Mutating a nanobody against an AbrB/MazE/SpoVT family protein

The starting design is a nanobody (VHH) that sits against a helix, strands and nearby loops of its target, an AbrB/MazE/SpoVT family DNA-binding domain-containing protein from Thermoprotei. All structures and outcomes here are computed, and none has been checked by experiment.

Target sequence: MASGVKPRRGSRGLPIETLPYKVRIYSNNQVLVPARLVRKLGIQNLRYAVVRIRIQDSVYTLHVKLLRTKYTDSRQFTIPKEIREKHGLSTNSEVEILDIGPPESPSQQATGSGAPG

Starting nanobody: QVQLVESGGGLVQPGGSLRLSCAASGFTLSVLTMGWFRQDPGKEREFVAALKKDGGSTAYADSVKGRFTISRDNAKNTLYLQMNNPKPEDTAVYYCARGRAFLTTYSPSRFFYWGQGTQVTVSS

Predicted complex (target, then binder):
């Protein structure tokens, strides 16, 4: 019996280990951040991120919640409805993730100290 | 756990040299922009040098161009700052910092993880 289909690009040993990368939108309007990239960036502990994303010819800075997957270090985040409607995005539309990092106030991280000026 | 640990600071005479190291753990430093900053007491952190991802281009503050060199060793996941011909005005606490993959400006607010700093004192 066939089960539901979950596109698995970039999450199972694919060589996506750096930025930028291209990814297709899942049917739930989310995009994958592959587990290898999460580990290379050291962002396993982030609940929220700031993402720079290219959609068609536009670049956006998005503040997103990073959603966990059950047994991997991969993450997913939702493309906001306003942006999806503006660009007519649907399942399998391709977007390009340009950058991912912590929210805009990097003053206190687990290992660092001192607020930037 | 992301950690940055600076070492190699100390006293140096004007015209001498000193090499700072920043050992990184919990992430791969070559996939991000890394930087060195410095801070005098009571002042804001000041940009010194940056090394872009994948061994890309470097950037330097005008005050250190030609004297300081940023580099890295990917096998050791370690960033370096070679300080040649230091001047008394280079006296400061030096910080290693990790930013995003792509940066075009190098203010402290563009960097998310910081080491604890290492003191460099250039004697008069």
């Amino acid at each position: 019996m066939a089960s539901g289909v979950k596109p698995r690009r970039g999450s199972r040993g694919l060589p996506i280990e750096t930025l930028p990368y291209k990814v297709r939108i899942y049917s739930n309007n989310q995009v994958l951040v592959p587990a290898r990239l999460v580990r290379k960036l050291g962002i396993q502990n982030l609940r929220y991120a700031v993402v720079r994303i290219r959609i068609q010819d536009s670049v956006y800075t998005l503040h997103v919640k990073l959603l966990r997957t059950k047994y991997t270090d991969s993450r997913q985040f939702t493309i906001p409805k306003e942006i999806r409607e503006k660009h007519g995005l649907s399942t399998n539309s391709e977007v390009e993730i340009l950058d991912i990092g912590p929210p805009e106030s990097p003053s206190q991280q687990a290992t660092g100290s001192g607020a930037p000026g | 756990q992301v950690q940055l640990v600076e070492s190699g600071g100390g006293l140096v005479q004007p015209g001498g040299s000193l090499r700072l190291s920043c050992a990184a753990s919990g992430f791969t430093l070559s996939v991000l922009t890394m930087g060195w900053f410095r801070q005098d007491p009571g002042k804001e952190r000041e940009f010194v040098a940056a090394l872009k991802k994948d061994g890309g281009s470097t950037a330097y503050a005008d005050s250190v161009k030609g004297r300081f060199t940023i580099s890295r060793d990917n096998a050791k996941n370690t960033l370096y700052l070679q300080m040649n011909n230091p001047k008394p005005e280079d006296t400061a606490v030096y910080y290693c910092a990790r930013g995003r993959a792509f940066l075009t400006t190098y203010s402290p607010s563009r960097f998310f993880y910081w080491g604890q700093g290492t003191q460099v004192t250039v004697s008069s």

Numbering runs sequentially along each chain, with no antibody scheme. In the binder's CDR1, T28 and V31 rest against target K40, and L32 against target L41. K53 in CDR2 hydrogen bonds to the backbone of target L19. In CDR3, R98 and R100 bond to the target backbone at L41 and V50 respectively, A101 and F102 meet target L19 and D99, and F112 and Y113 lie against target P102.

Step 1 mutates K to W at position 53, and computed binding goes down sharply. The lysine hydrogen bonds to the backbone of target L19, whereas with tryptophan the binder cannot be placed reliably. A bulky ring may be a poor substitute for a slender, flexible donor here. The starting design remains the running best.

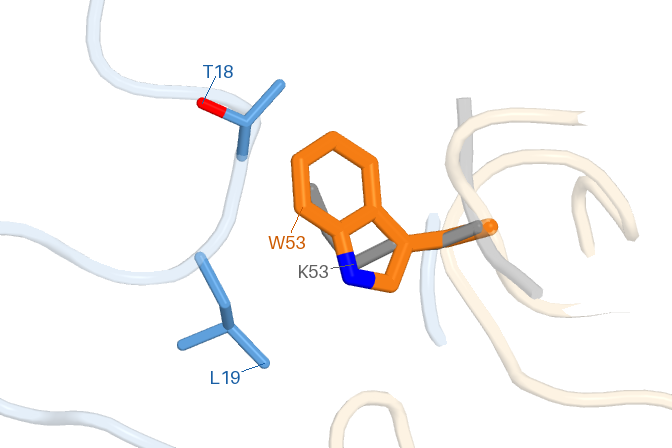
K to W at position 53, with the old side chain in gray, the new one in orange and target T18 and L19 in blue. Throughout, dashed lines are the polar contacts of just the one model drawn; some don't hold up in repeat predictions, and the text doesn't count them.

Step 2 combines L to I at position 32 with F to L at position 111, and scores below the running best. Isoleucine only grazes target L41, the binder shifts, and its F102 leaves target L19. Branching closer to the backbone may spoil the fit. Position 111 has no lasting target contact either way, but could still share the blame.

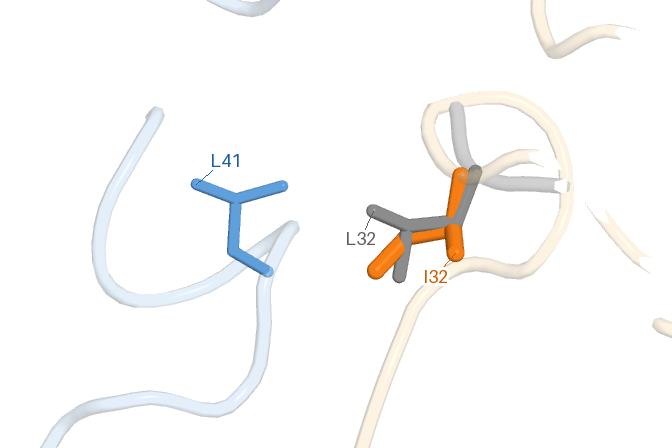
L to I at position 32, beside target L41.

Step 3, V to L at position 31, is predicted to be helpful. Valine touches only target K40, while leucine reaches T18, K40 and L41 in a shifted pose. The longer side chain probably bridges the gap between the target's loop and helix. This becomes the running best.

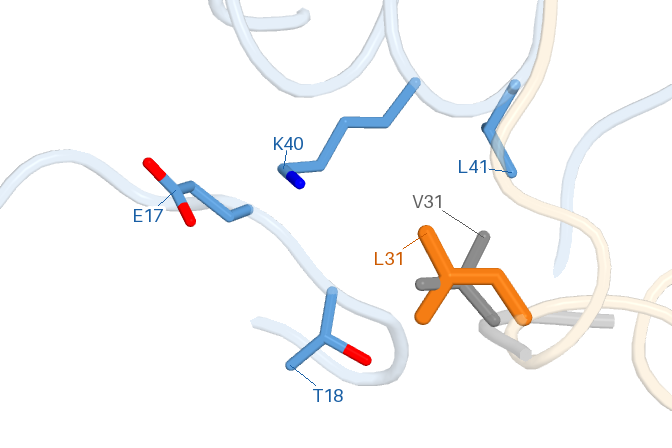
V to L at position 31, with target E17, T18, K40 and L41.

Step 4 mutates F to W at position 112, and computed binding stays about level. The larger CDR3 ring keeps target P102 and trades E104 for I43 and G101, while binder A101 gains contact with target L19. The extra contact brings no clear benefit, and F112 stays.

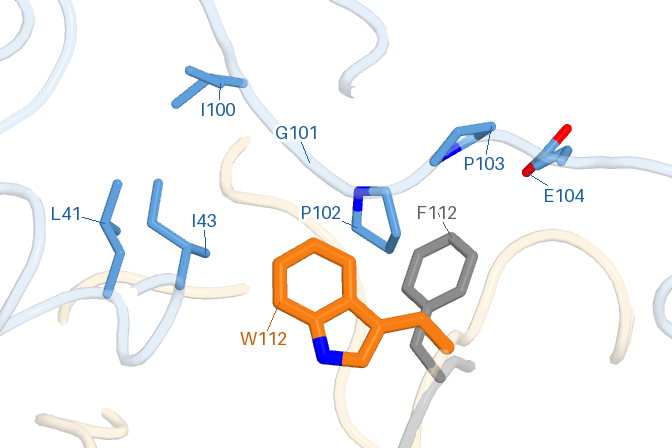
F to W at position 112, with target I43, G101, P102 and E104.

Step 5 pairs L to P at position 103 with F to P at position 112, and the pair is predicted to be harmless. Binder P103 brushes target D99, where leucine had no regular contact. Binder P112 still meets target P102, as Y113 now does too, perhaps making up for the lost aromatic ring. Neither mutation is kept.

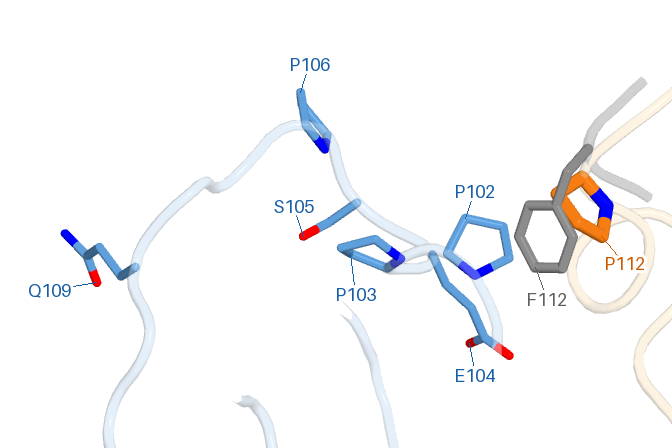
F to P at position 112, near target P102, P103 and E104.

With G to S at position 56 and R to W at position 100, step 6 is predicted to bind better. Arginine's hydrogen bonds to the backbone of target V50 and P102 give way to a tryptophan lying across target V50, D99, I100 and G101. A broad, flat ring plausibly suits this strand surface. Binder A101 also gains target L19, while F102 loses its packing against target D99. Position 56 makes no stable target contact, so tryptophan is the likelier cause, though this step cannot separate them. Both mutations enter the running best.

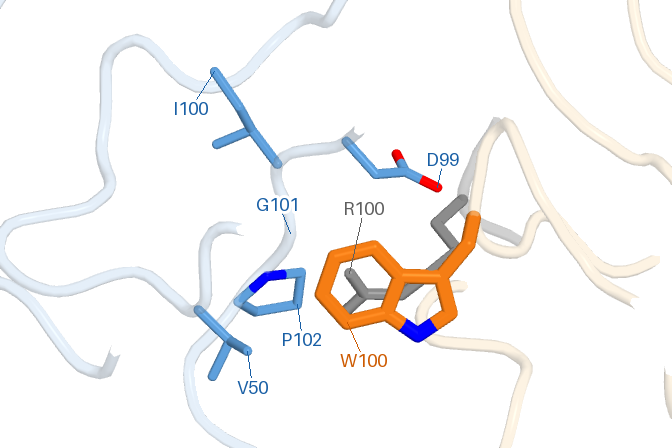
R to W at position 100, with target V50, D99, I100, G101 and P102.

Step 7 makes W to R at position 100 and F to Y at position 112, and computed binding goes down. Arginine recovers its backbone bonds but lacks the ring's contact with target I100. Tyrosine keeps target P102 and exchanges G101 for E104. Since position 112 tolerates bigger changes in earlier steps, losing tryptophan is the more probable cost. Both are discarded.

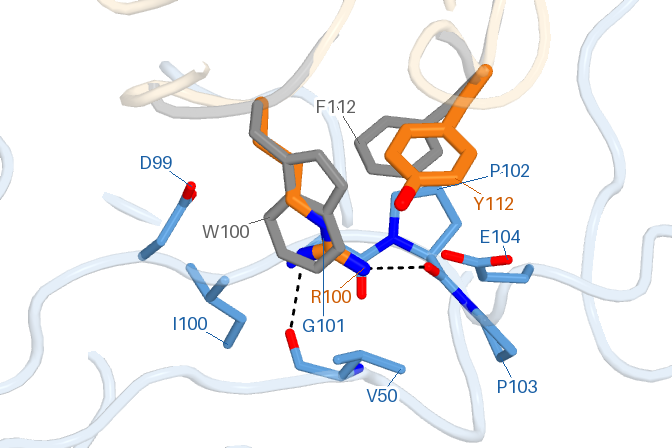
W to R at position 100 and F to Y at position 112, with target V50 and D99 through E104.

Step 8, F to V at position 27 with Y to F at position 113, is predicted to be harmful. Valine in CDR1 still touches target L41 and adds G42, and position 113 only skims the target before and after. However, the binder moves, its L32 leaves target L41, and its K53 loses a hydrogen bond it makes to target T18 in the running best. The F27 ring may help hold CDR1 in place. Neither mutation carries forward.

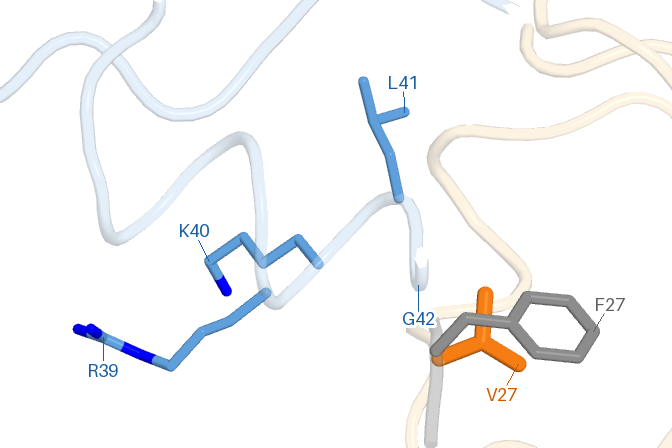
F to V at position 27, with target R39, K40, L41 and G42.

Step 9 mutates F to R at position 27 and scores far below the running best. Phenylalanine lies against target L41, while the arginine variant has no dependable placement. A charged side chain probably fits badly in this hydrophobic spot, and F27 stays.

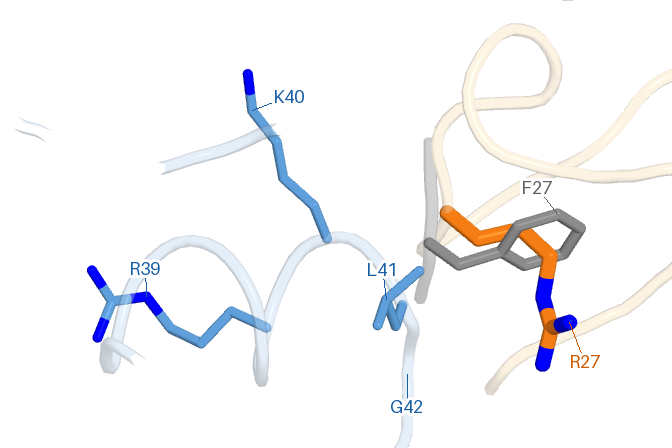
F to R at position 27, with target R39 through G42.

Step 10, S to D at position 109, scores about level with the running best. Neither side chain holds a target contact at this CDR3 position, which may be why the added charge matters so little. Serine is retained.

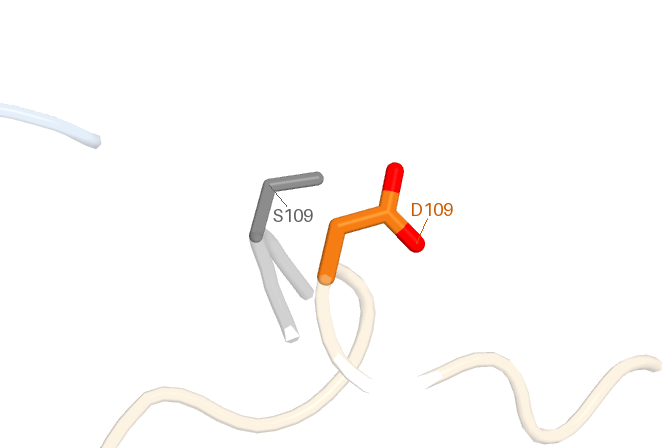
S to D at position 109, with no target residue near enough to draw.

Step 11 joins L to V at position 31 with W to K at position 100, and is predicted to bind much worse. In the altered pose, valine touches only target K40 and lysine only target D99. Both patches lose coverage, and a positive charge beside D99 apparently does not compensate. The running best stands.

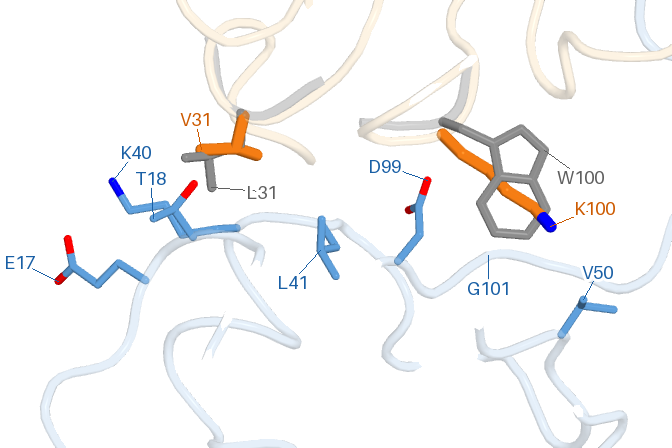
L to V at position 31 and W to K at position 100, with target T18, K40, L41, V50, D99 and G101.

Step 12 makes F to L at position 27 and F to L at position 112, and computed binding goes far down. Binder L27 only skims target R39 through G42, while L112 keeps target P102. As in step 8, the binder moves, separating its L32 from target L41 and its K53 from target T18. That repetition suggests an aliphatic side chain cannot replace the F27 ring, although position 112 may contribute. Both are dropped.

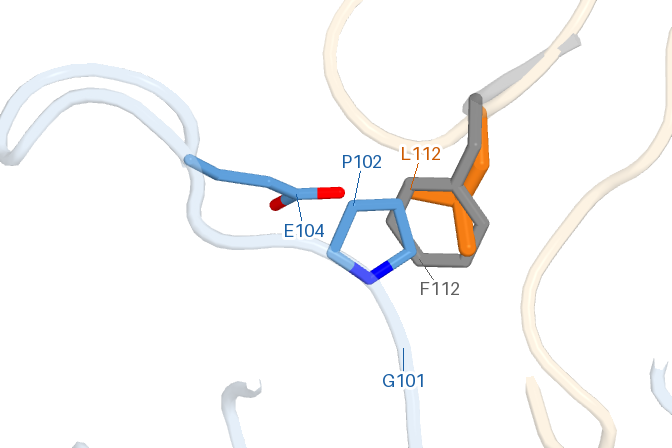
F to L at position 112, with the old binder laid onto the new pose beside target G101, P102 and E104.

Step 13 combines L to N at position 31 with F to Y at position 102, and scores above the running best. Asparagine gives up target K40 and L41 but keeps T18 and hydrogen bonds to the backbone of L19. Like leucine, it reaches the target loop that valine misses. Tyrosine rests against target L98, where phenylalanine had a backbone bond to D99. The binder resettles, with its T28 and S30 gaining hydrogen bonds to target K40, while its K53, R98 and A101 lose contacts with target T18, L41 and L19 respectively. Neither mutation can be credited alone, and both are kept.

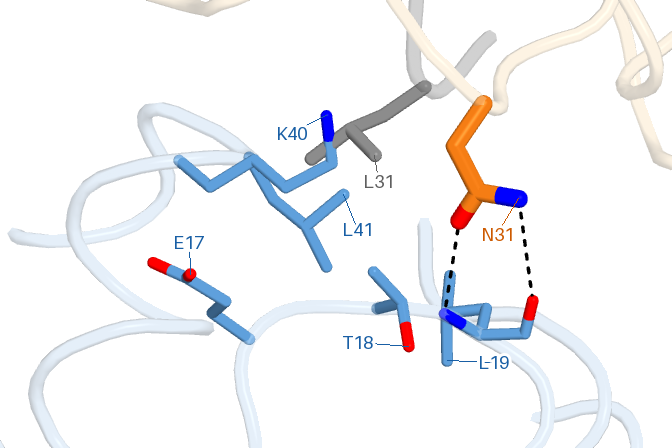
L to N at position 31, with target T18, L19, K40 and L41.

Step 14, W to S at position 100, is predicted to be very harmful. Tryptophan covers target V50, R52, D99, I100 and G101, and with serine no trustworthy pose emerges. This lone mutation supports the idea that the large ring anchors CDR3, and W100 stays.

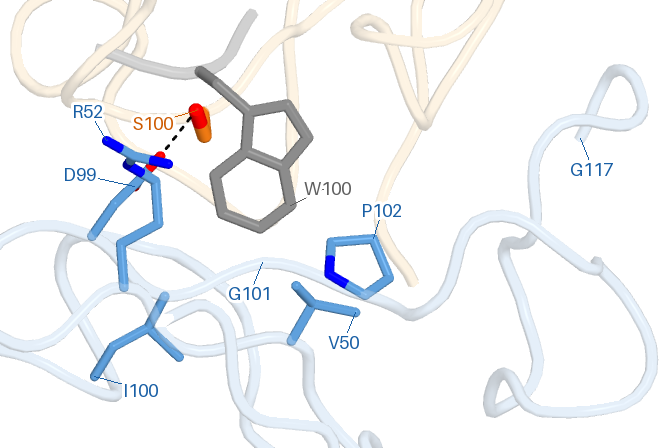
W to S at position 100, with target V50, R52, D99, I100 and G101.

With K to R at position 52 and A to S at position 101, step 15 is predicted to bind far worse. Position 52 has no persistent target contact either way. Serine keeps alanine's backbone bond to target D99 but loses the packing. As the pose changes, binder T28 loses a bond to target K40, N31 its bond to target L19, and R98 its salt bridge to target D99. The contacts do not reveal which mutation causes this, and neither is kept.

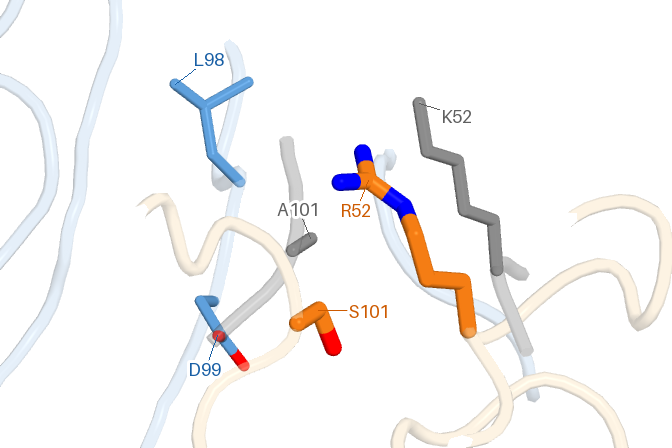
A to S at position 101 and K to R at position 52, with target L98 and D99.

The overall best is the design from step 13, which has a confidently modelled interface and is predicted to bind far better than the start. It carries V to N at position 31, G to S at position 56, R to W at position 100 and F to Y at position 102.

Final nanobody: QVQLVESGGGLVQPGGSLRLSCAASGFTLSNLTMGWFRQDPGKEREFVAALKKDGSSTAYADSVKGRFTISRDNAKNTLYLQMNNPKPEDTAVYYCARGWAYLTTYSPSRFFYWGQGTQVTVSS

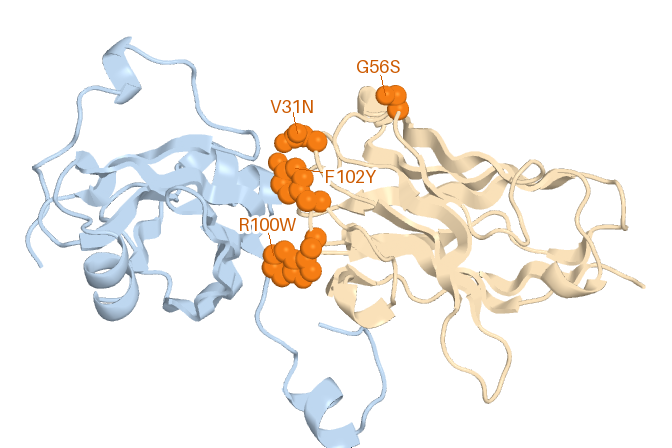
The whole final complex, with the target in pale blue, the binder in pale orange and side chains that differ from the start as orange spheres.

For this target, the predictions favor a binder with tryptophan at position 100 across the target's strands and phenylalanine at 27 against target L41. They favor a side chain at 31 that reaches target T18, either leucine or, together with Y102, a hydrogen-bonding asparagine. K53 is worth keeping for its bond to the target loop's backbone, as are L32 and A101 for their close nonpolar packing, though the evidence for those two comes from paired mutations. Positions 109 and 112 appear more forgiving. The predictions argue against small or positively charged residues at 100, charged or aliphatic ones at 27, valine at 31 and a bulky ring at 53.